# Designing an antibody against HypA

The target is HypA, a hydrogenase nickel incorporation protein from the Terrabacteria group. Its site spans a helix, neighbouring strands and a loop region, mixing hydrophobic and charged side chains. The binder is an antibody Fv, numbered sequentially along each chain.

Target sequence: MHEAGLARDLISKAEDLAIADGARRVTAVTVRIGALANVTGEHLREHFAEEAKGTLAEGAVVEVVQGPDGEGALSDPYSMDLLLVGIEVEEGG

Starting design: VH: QVQLQQSGAELVKPGASVKISCKASGYTFTYFYMNWVKQRPGKGLEWIGQINPENGETNYNGKFKGKATLTADKSSSTAYMQFSSLTSEDSAVYFCARSNLFIFIYFHYWGQGTTLTVSS VL: DIQMTQTTSSLSASLGDRVSISCRASQDIFGFLNWYQQKPDGTVKLLIHYTSHLRSGVPSRFSGSGFGTDYSLTITNLEQEDIATYFCQQALYSPWTFGAGTKLEIK

Co-folded model of the target and the binder:
Amino acid sequence: MHEAGLARDLISKAEDLAIADGARRVTAVTVRIGALANVTGEHLREHFAEEAKGTLAEGAVVEVVQGPDGEGALSDPYSMDLLLVGIEVEEGG
Amino acid sequence: QVQLQQSGAELVKPGASVKISCKASGYTFTYFYMNWVKQRPGKGLEWIGQINPENGETNYNGKFKGKATLTADKSSSTAYMQFSSLTSEDSAVYFCARSNLFIFIYFHYWGQGTTLTVSS
Amino acid sequence: DIQMTQTTSSLSASLGDRVSISCRASQDIFGFLNWYQQKPDGTVKLLIHYTSHLRSGVPSRFSGSGFGTDYSLTITNLEQEDIATYFCQQALYSPWTFGAGTKLEIK
């Protein structure tokens, strides 16, 4: 499933960075979705919630930002992409 | 706790070289870019360049190519910026700043700054 | 290179006020815009990444907005600790460029 694979990739990146920071868990990720990426924020959140179970990202808030649509999508260099543009973590201990 | 500790202030003569250090602690040094930023009095901030400590790859602002050299030592978790042929234009506060390996870059943690004074 | 313009170099306001600091890019940067705070002692911290997303630990009275070339940082209910210089920075294309800063003073 396309969205499930995307969610797993985001979680893997977020976990790697959280571990590198010695963090206890991932509390939020911010994802930018290009208008032509064929992914909705609702579906991404659903798959993220499921795929995050048992990981450091379980329960993390998925903040979604939409890239420009219409003519703006044609000029957006990332209109076909799903980008991780932020991560928040909770320190260990 | 992530901390970037920079070396102390430097007072040098024109034409000299200087090497400023930034020691990282509280995280895995090789998982993040280390960046350097210049701030002249009354001026904004200028990005100098970045280094990937894992493989030593650098990317420089063209304004600083040939002026600054970035290196990193994995074993001591320390990044370095070396200047050569210093002039009074190089007098500034210099920051190291950590960024993620994402396409989207933000400078999450900053060192305390190192003041460089070039004076004859 | 993408130029970032903060036309207001300094701003004076009262405790409890609402202020907005403007930042303009020389081209569309598609929301790839960060904000930083530099305290009077020289320390710098990230406030906001990607237009509007607060770094953990930043008070909710800070907010960011904008699109295209025009962005702003808004601070509500100003407190004494907000005395600082605020810089925007574009993150679309290297070299990463900053605005000249807006110094906020509380009168």
């Amino acid at each position: 499933m396309h969205e499930a694979g995307l969610a797993r990739d985001l979680i893997s990146k977020a976990e790697d960075l959280a571990i590198a920071d010695g963090a206890r868990r991932v509390t939020a990720v911010t994802v930018r979705i290009g208008a032509l990426a064929n992914v909705t924020g609702e579906h991404l959140r659903e798959h993220f919630a499921e795929e995050a179970k048992g990981t450091l990202a379980e329960g993390a808030v998925v903040e979604v930002v939409q890239g420009p649509d219409g003519e703006g999508a044609l000029s957006d260099p990332y209109s076909m992409d799903l980008l991780l543009v932020g991560i928040e973590v909770e320190e260990g201990g | 706790q992530v901390q970037l500790q920079q070396s102390g202030a430097e007072l040098v003569k024109p034409g000299a070289s200087v090497k400023i250090s930034c020691k990282a602690s509280g995280y895995t040094f090789t998982y993040f870019y280390m960046n350097w930023v210049k701030q002249r009095p009354g001026k904004g901030l200028e990005w100098i360049g970045q280094i990937n400590p894992e493989n030593g790859e650098t990317n420089y602002n063209g304004k600083f190519k040939g002026k600054a050299t970035l290196t990193a030592d994995k074993s001591s978790s320390t990044a370095y910026m070396q200047f050569s042929s210093l002039t009074s234009e190089d007098s500034a506060v210099y920051f190291c700043a950590r960024s993620n390996l994402f396409i989207f870059i933000y400078f999450h943690y900053w060192g305390q700054g190192t003041t460089l004074t070039v004076s004859s | 290179d993408i130029q970032m313009t903060q036309t207001t170099s300094s701003l004076s306001a009262s405790l409890g006020d609402r202020v907005s600091i403007s930042c303009r890019a020389s081209q569309d940067i598609f929301g790839f815009l960060n904000w930083y705070q530099q305290k009077p002692d020289g320390t710098v911290k990230l406030l906001i990444h990607y237009t509007s997303h607060l770094r953990s630990g930043v008070p909710s009275r800070f907010s960011g907005s904008g699109f295209g070339t025009d962005y702003s940082l808004t601070i509500t209910n100003l407190e004494q600790e907000d005395i600082a210089t605020y810089f925007c920075q574009q993150a679309l294309y290297s070299p990463w460029t900053f605005g000249a800063g807006t110094k906020l003073e509380i009168k």

All structures and binding changes here are computed predictions, not measurements. Each variant is built on the running best, initially the starting design, and compared with it.

## Variant 1

Problem: Heavy-chain p.Tyr31Ser with light-chain p.Phe32Ile would impair recognition of the target. True?

Solution: True, predicted recognition suffers. In CDR-H1, serine only grazes target Ala20, where tyrosine rested. In CDR-L1, isoleucine loses phenylalanine's contacts with target Arg32, Tyr78 and Leu83. Both smaller side chains cover less surface, so either could be responsible.

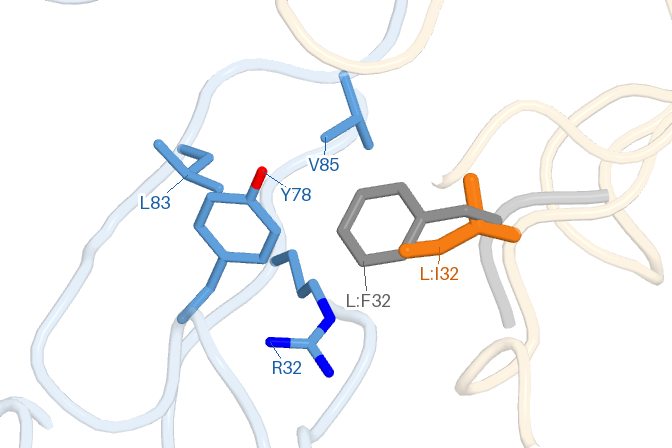
Light-chain p.Phe32Ile near target Arg32, Tyr78 and Leu83, with the old side chain gray, the new one orange and target residues blue. Here and below, any dashes link polar atoms that lie close in one sampled model; only those that persist from model to model count as bonds in the text.

## Variant 2

Problem: Does light-chain p.Phe30Tyr/p.Phe32Gln still hold onto the target as well as before?

Solution: No, its predicted hold is far weaker. Phe30 lay against target Ser75, Asp76 and Pro77, and Phe32 against the adjacent patch. Neither more polar replacement keeps a steady contact, suggesting that CDR-L1 loses its footing.

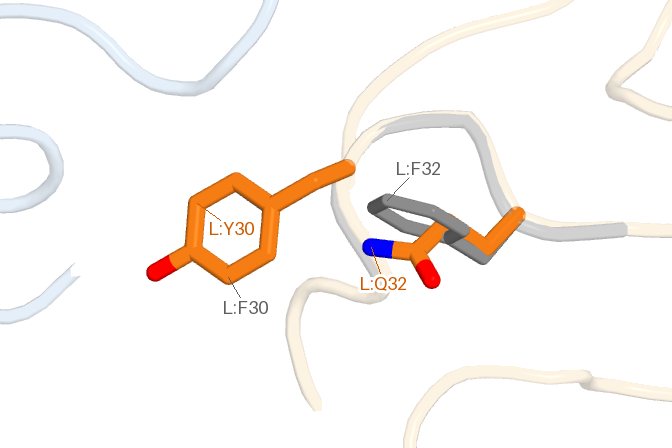
Light-chain p.Phe30Tyr/p.Phe32Gln, with the old binder laid onto the new pose and no target residue close enough to draw.

## Variant 3

Problem: Does heavy-chain p.Phe102Tyr improve or worsen binding?

Solution: It worsens predicted binding. This CDR-H3 phenylalanine nestles among target Leu17, Leu84 and Ile87. Tyrosine keeps Leu17 but trades the others for Lys13, probably because its hydroxyl fits poorly in the hydrophobic groove.

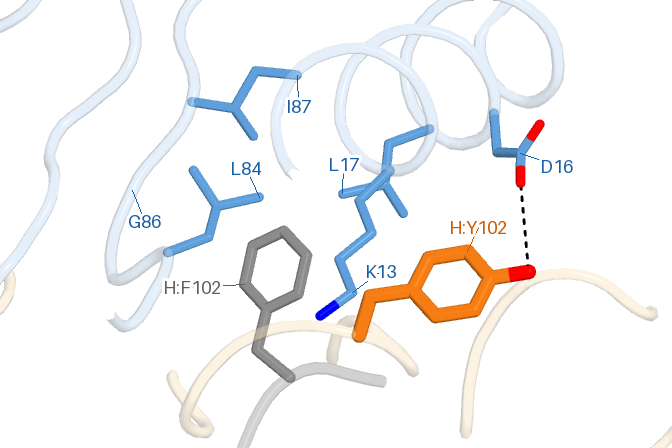
Heavy-chain p.Phe102Tyr among target Lys13, Leu17, Leu84 and Ile87.

## Variant 4

Problem: Should heavy-chain p.Ile103Pro be considered a downgrade from the running best?

Solution: No, it is predicted to be a lateral move. Isoleucine leans on target Tyr78, whereas proline merely brushes target Leu83. That CDR-H3 contact appears dispensable, but the starting design remains the running best.

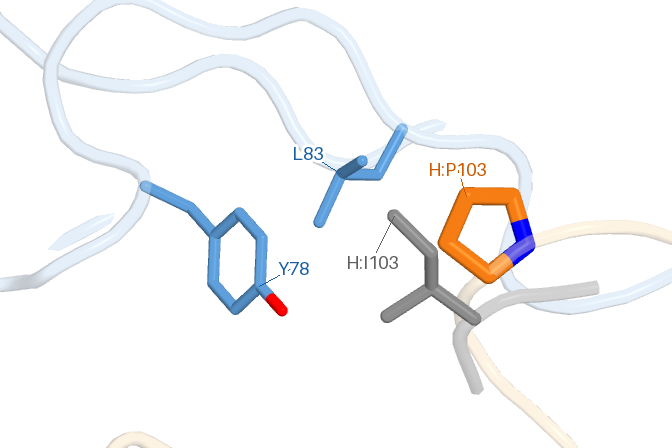
Heavy-chain p.Ile103Pro beside target Tyr78 and Leu83.

## Variant 5

Problem: Would you expect light-chain p.Phe30Ile/p.Phe32Ser to destabilise the complex?

Solution: Yes, the complex is predicted to be less stable. Ile30 only skims target Arg32 and the Asp76–Tyr78 loop, and Ser32 has no lasting contact. Broad rings seem to cover this surface better, though the two changes cannot be separated.

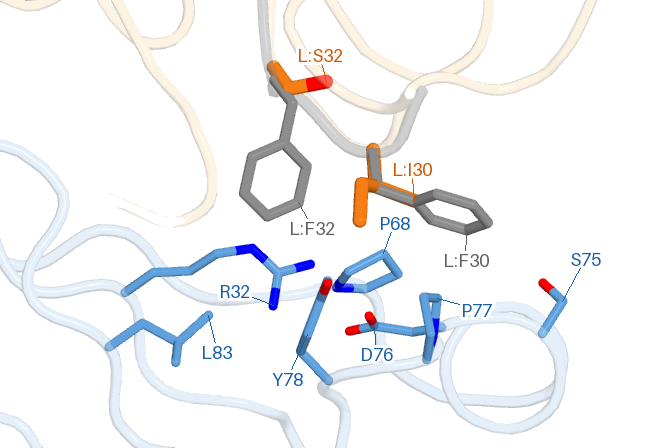
Light-chain p.Phe30Ile/p.Phe32Ser near target Arg32, Asp76, Pro77 and Tyr78.

## Variant 6

Problem: Light-chain p.Tyr50Glu/p.His53Glu would impair recognition. True?

Solution: True, recognition is predicted to decline. In CDR-L2, Tyr50 hydrogen-bonds to target Arg32 and covers Arg32, Val65 and Val85. Glu50 forms a salt bridge with Arg32 but keeps only the Val65 packing. Glu53 retains histidine's contacts with target Thr30 and Val65 while bringing negative charge near Glu63. Lost packing and repulsion plausibly outweigh the bridge.

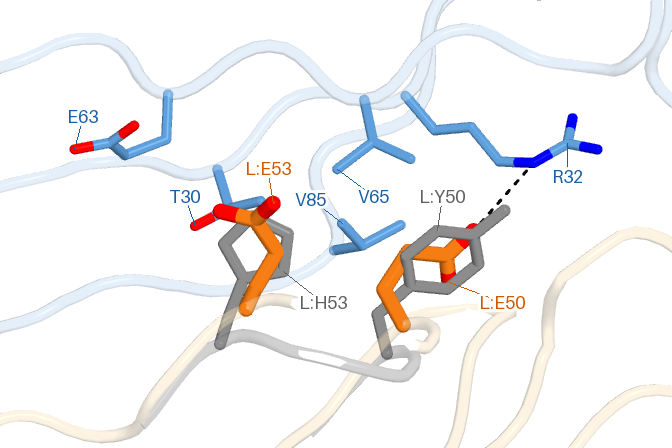
Light-chain p.Tyr50Glu/p.His53Glu facing target Arg32, Glu63, Val65 and Val85.

## Variant 7

Problem: Does heavy-chain p.Phe102Leu with light-chain p.Trp96Tyr hold on as well as before?

Solution: Yes, and it is predicted to hold on better, becoming the running best. Leu102 keeps target Leu17 and Leu84 but releases Ile87, while heavy-chain Ile103 gains target Leu83. Leucine may suit the groove by being compact and nonpolar. Neither residue at light-chain 96, in CDR-L3, steadily touches the target, but an indirect contribution remains possible.

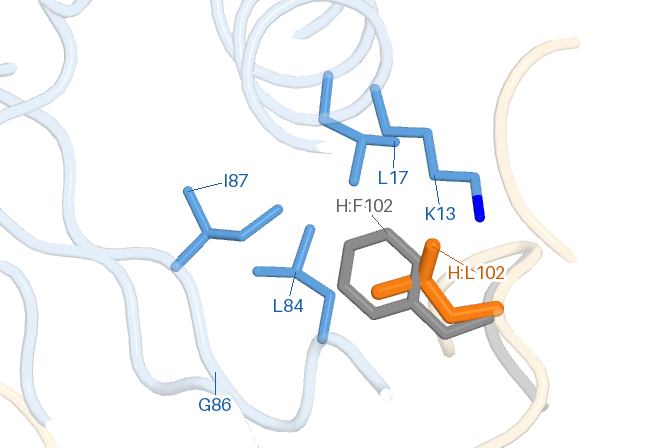
Heavy-chain p.Phe102Leu among target Leu17, Leu84 and Ile87.

## Variant 8

Problem: Can you tell whether light-chain p.His53Phe improves or worsens binding?

Solution: It improves predicted binding and is carried forward. In the running best, histidine touches target Thr30 and Val65 and hydrogen-bonds to Glu63. Phenylalanine gives up that bond and lies against all three. Nonpolar cover of these strands seems worth more than the hydrogen bond.

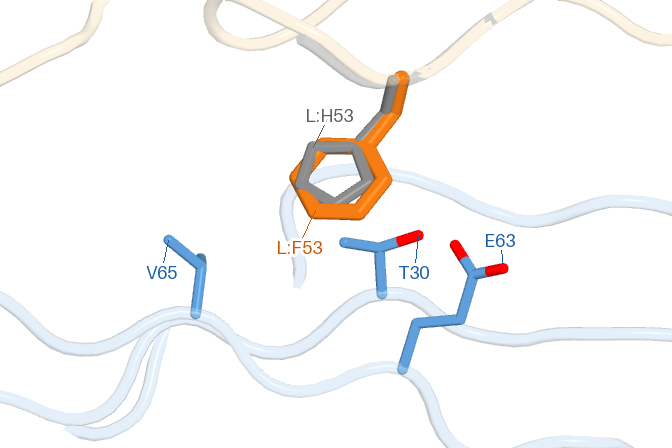
Light-chain p.His53Phe against target Thr30, Glu63 and Val65.

## Variant 9

Problem: Is heavy-chain p.Leu101Asn with light-chain p.Arg55Lys a downgrade?

Solution: No, it is a predicted upgrade, and both changes are kept. In CDR-L2, arginine hardly reaches target Glu88. Lysine rests against it, forms a salt bridge with it and hydrogen-bonds to the target Ile87 backbone. In CDR-H3, Asn101 grazes target Leu17, where leucine had no steady contact. Lysine offers the clearer explanation, although it is not tested alone.

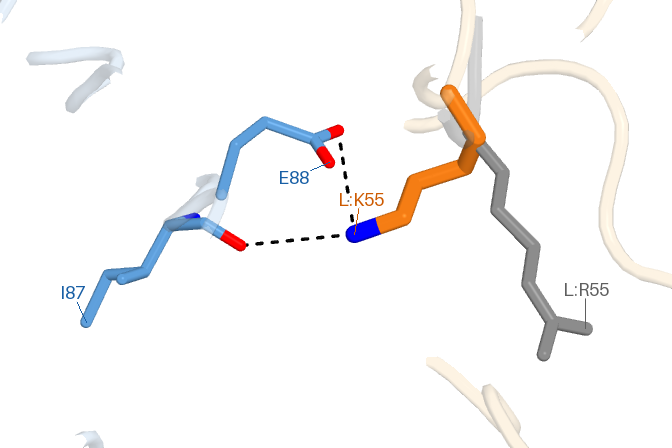
Light-chain p.Arg55Lys beside target Ile87 and Glu88.

## Variant 10

Problem: Would you expect heavy-chain p.Gly26Ala/p.Phe104Pro to destabilise the complex?

Solution: Yes, predicted stability falls sharply. Ala26 in CDR-H1 brushes target Asp21 as glycine did, and Pro104 still meets target Val85. However, heavy-chain Tyr106 loses its hydrogen bond to the target Ile87 backbone, and light-chain Tyr50 and Lys55 lose packing. Proline may distort CDR-H3, though alanine could also contribute.

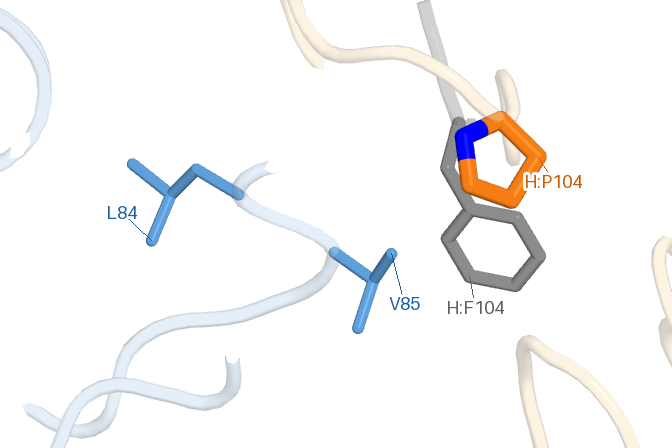
Heavy-chain p.Phe104Pro near target Leu84 and Val85.

## Variant 11

Problem: Heavy-chain p.Ile103Val would impair recognition. True?

Solution: Not true; predicted recognition stays steady, and the running best stands. Valine is one carbon shorter yet preserves the contacts with target Tyr78 and Leu83, again suggesting a tolerant position.

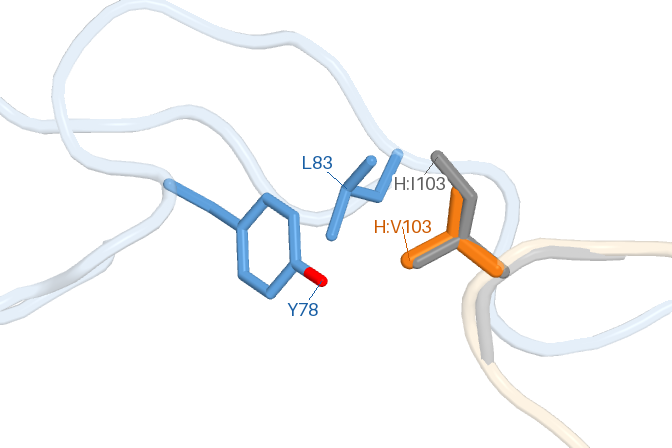
Heavy-chain p.Ile103Val against target Tyr78 and Leu83.

## Variant 12

Problem: Does light-chain p.Tyr50Leu/p.Phe53Asp hold onto the target as well as before?

Solution: No, it is predicted to hold on less well. Leu50 keeps tyrosine's packing but cannot hydrogen-bond to target Arg32. Asp53 gains a hydrogen bond to target Thr30, but leaves Val65 and sits near the like-charged Glu63. Hydrogen bonds to the target Val85 and Ile87 backbone also disappear, despite a new one to Val85, so several losses may add up.

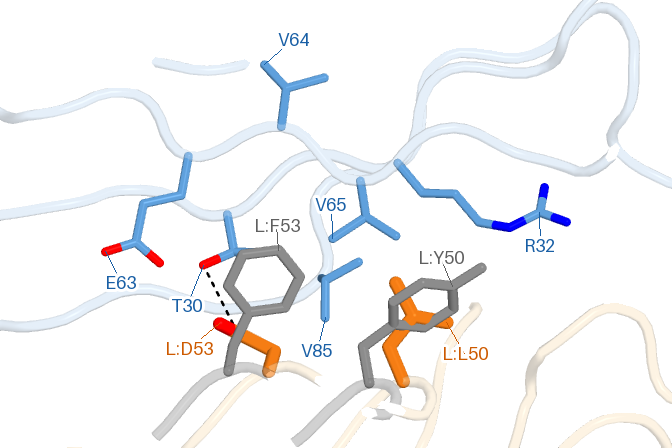
Light-chain p.Tyr50Leu/p.Phe53Asp facing target Thr30, Arg32, Glu63 and Val65.

## Variant 13

Problem: Does light-chain p.Phe53Val improve or worsen binding?

Solution: Neither; the prediction looks neutral, and phenylalanine stays. Valine keeps target Thr30 but falls short of Glu63 and Val65, while new contacts appear elsewhere, including light-chain Phe30 with target Pro68. Nonpolar character may matter more here than a ring.

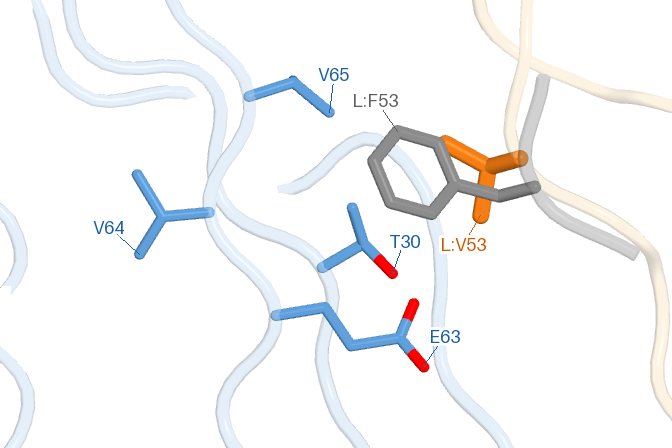
Light-chain p.Phe53Val near target Thr30, Glu63 and Val65.

## Variant 14

Problem: Should heavy-chain p.Ile103His with light-chain p.Phe53Lys count as a downgrade?

Solution: Yes, it is a predicted downgrade. His103 keeps target Tyr78 and Leu83, adding a hydrogen bond to Tyr78. Lys53 keeps target Thr30 and forms a salt bridge with Glu63, but leaves Val65. The new bonds may not repay the cost of stripping water from either polar group.

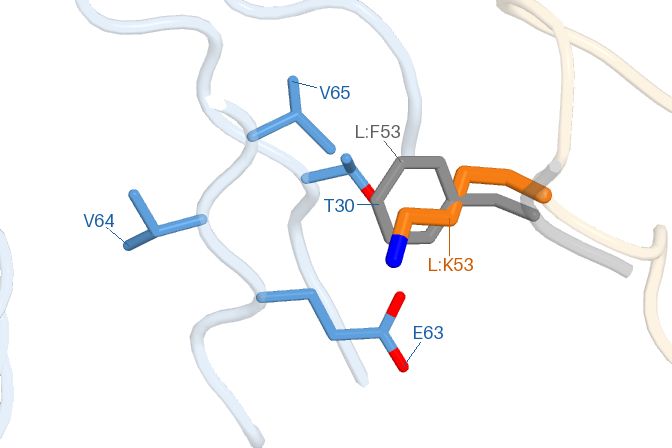
Light-chain p.Phe53Lys near target Thr30, Glu63 and Val65.

## Variant 15

Problem: Would you expect heavy-chain p.Phe32Arg with light-chain p.Phe53Tyr to destabilise the complex?

Solution: Yes, the predicted destabilisation is large. In CDR-H1, phenylalanine covers target Leu17, Ala20 and Asp21. Arginine bonds to Asp21 and the Leu17 backbone but abandons Ala20, and neighbouring heavy-chain Tyr31 loses target Asp16 and Leu17. Tyr53 preserves phenylalanine's contacts, so suspicion falls on arginine, without proof.

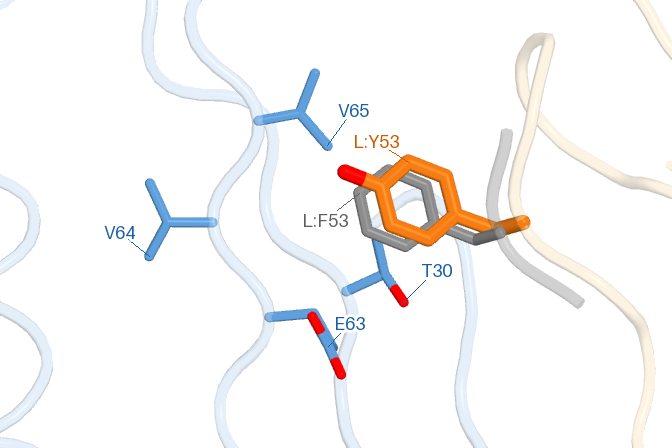
Light-chain p.Phe53Tyr against target Thr30, Glu63 and Val65.

## Variant 16

Problem: Heavy-chain p.Arg98Ser with light-chain p.Phe30Trp would impair recognition. True?

Solution: True, predicted recognition is much poorer. Serine removes the CDR-H3 salt bridge to target Asp21, although heavy-chain Tyr109 now hydrogen-bonds there. Trp30 keeps phenylalanine's packing and adds target Pro68, but loses a backbone hydrogen bond to target Arg32. Hydrogen bonds to the target Ile87 backbone vanish too. The missing bridge is a plausible cause, but is not isolated.

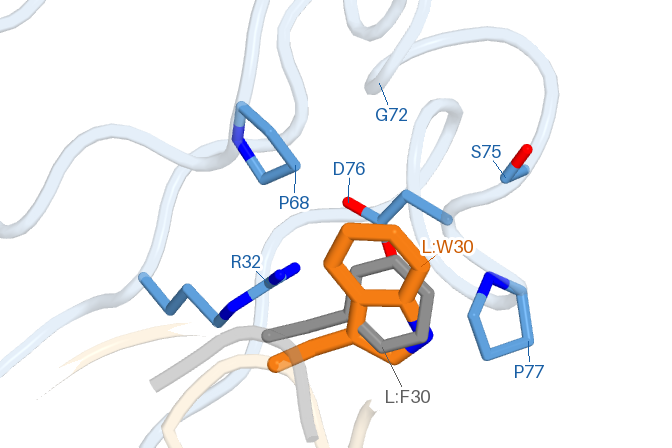
Light-chain p.Phe30Trp near target Arg32, Pro68, Ser75, Asp76 and Pro77.

## Variant 17

Problem: Does heavy-chain p.Phe32Glu with light-chain p.Lys55Leu hold on as well as before?

Solution: No, its predicted hold is weaker. Glu32 keeps target Ala20 but loses Leu17 and Asp21, and heavy-chain Thr28 loosens its grip on Ala20. Leu55 scarcely reaches target Glu88 and cannot supply lysine's salt bridge or hydrogen bond. Either loss could explain the decline.

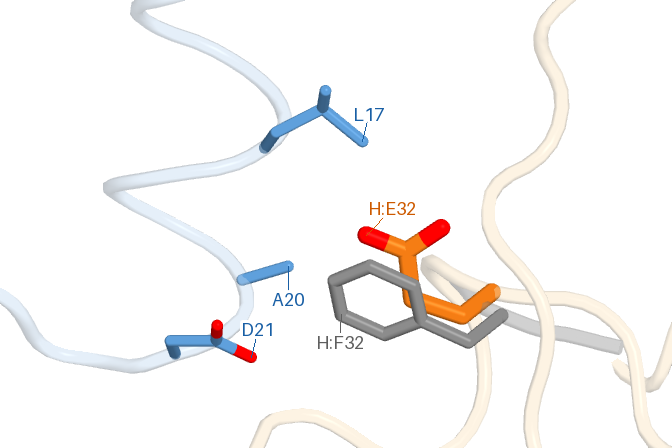
Heavy-chain p.Phe32Glu beside target Leu17, Ala20 and Asp21.

## The resulting design

The overall best is variant 9, carrying heavy-chain p.Leu101Asn/p.Phe102Leu and light-chain p.His53Phe/p.Arg55Lys/p.Trp96Tyr. It is predicted to bind far better than the starting design, with a confidently modelled interface.

Final design: VH: QVQLQQSGAELVKPGASVKISCKASGYTFTYFYMNWVKQRPGKGLEWIGQINPENGETNYNGKFKGKATLTADKSSSTAYMQFSSLTSEDSAVYFCARSNNLIFIYFHYWGQGTTLTVSS VL: DIQMTQTTSSLSASLGDRVSISCRASQDIFGFLNWYQQKPDGTVKLLIHYTSFLKSGVPSRFSGSGFGTDYSLTITNLEQEDIATYFCQQALYSPYTFGAGTKLEIK

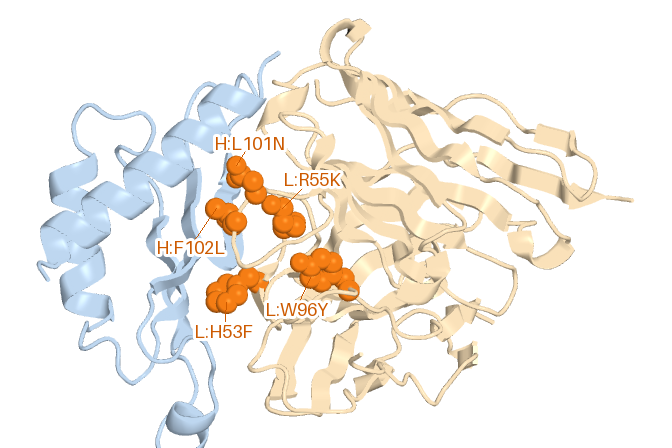
The final complex, with the target pale blue, the binder pale orange and side chains that differ from the start as orange spheres.

## What this target wants

Along the target helix, the predictions favor aromatic heavy-chain Tyr31 and Phe32 over Leu17 and Ala20, with heavy-chain Thr28 hydrogen-bonding to the Ala20 backbone and Arg98 pairing with Asp21. Heavy-chain 102 suits a nonpolar side chain such as leucine between target Leu17 and Leu84. Heavy-chain 103 tolerates valine or proline.

Across the strands and loop, they favor light-chain Phe30 and Phe32 around target Pro77 and Tyr78, light-chain Tyr50 against target Arg32, and phenylalanine or valine at light-chain 53. At the strand running from target Val85 to Glu88, they favor retaining heavy-chain Phe104 and Tyr106 and light-chain His49 and Lys55, which supply packing, backbone hydrogen bonds and a salt bridge.

The predictions argue against tyrosine at heavy-chain 102. More tentatively, since these changes come in pairs, they discourage shrinking the CDR-L1 rings, proline at heavy-chain 104, and charge at heavy-chain 32 or light-chain 50 and 53, even where a new salt bridge forms.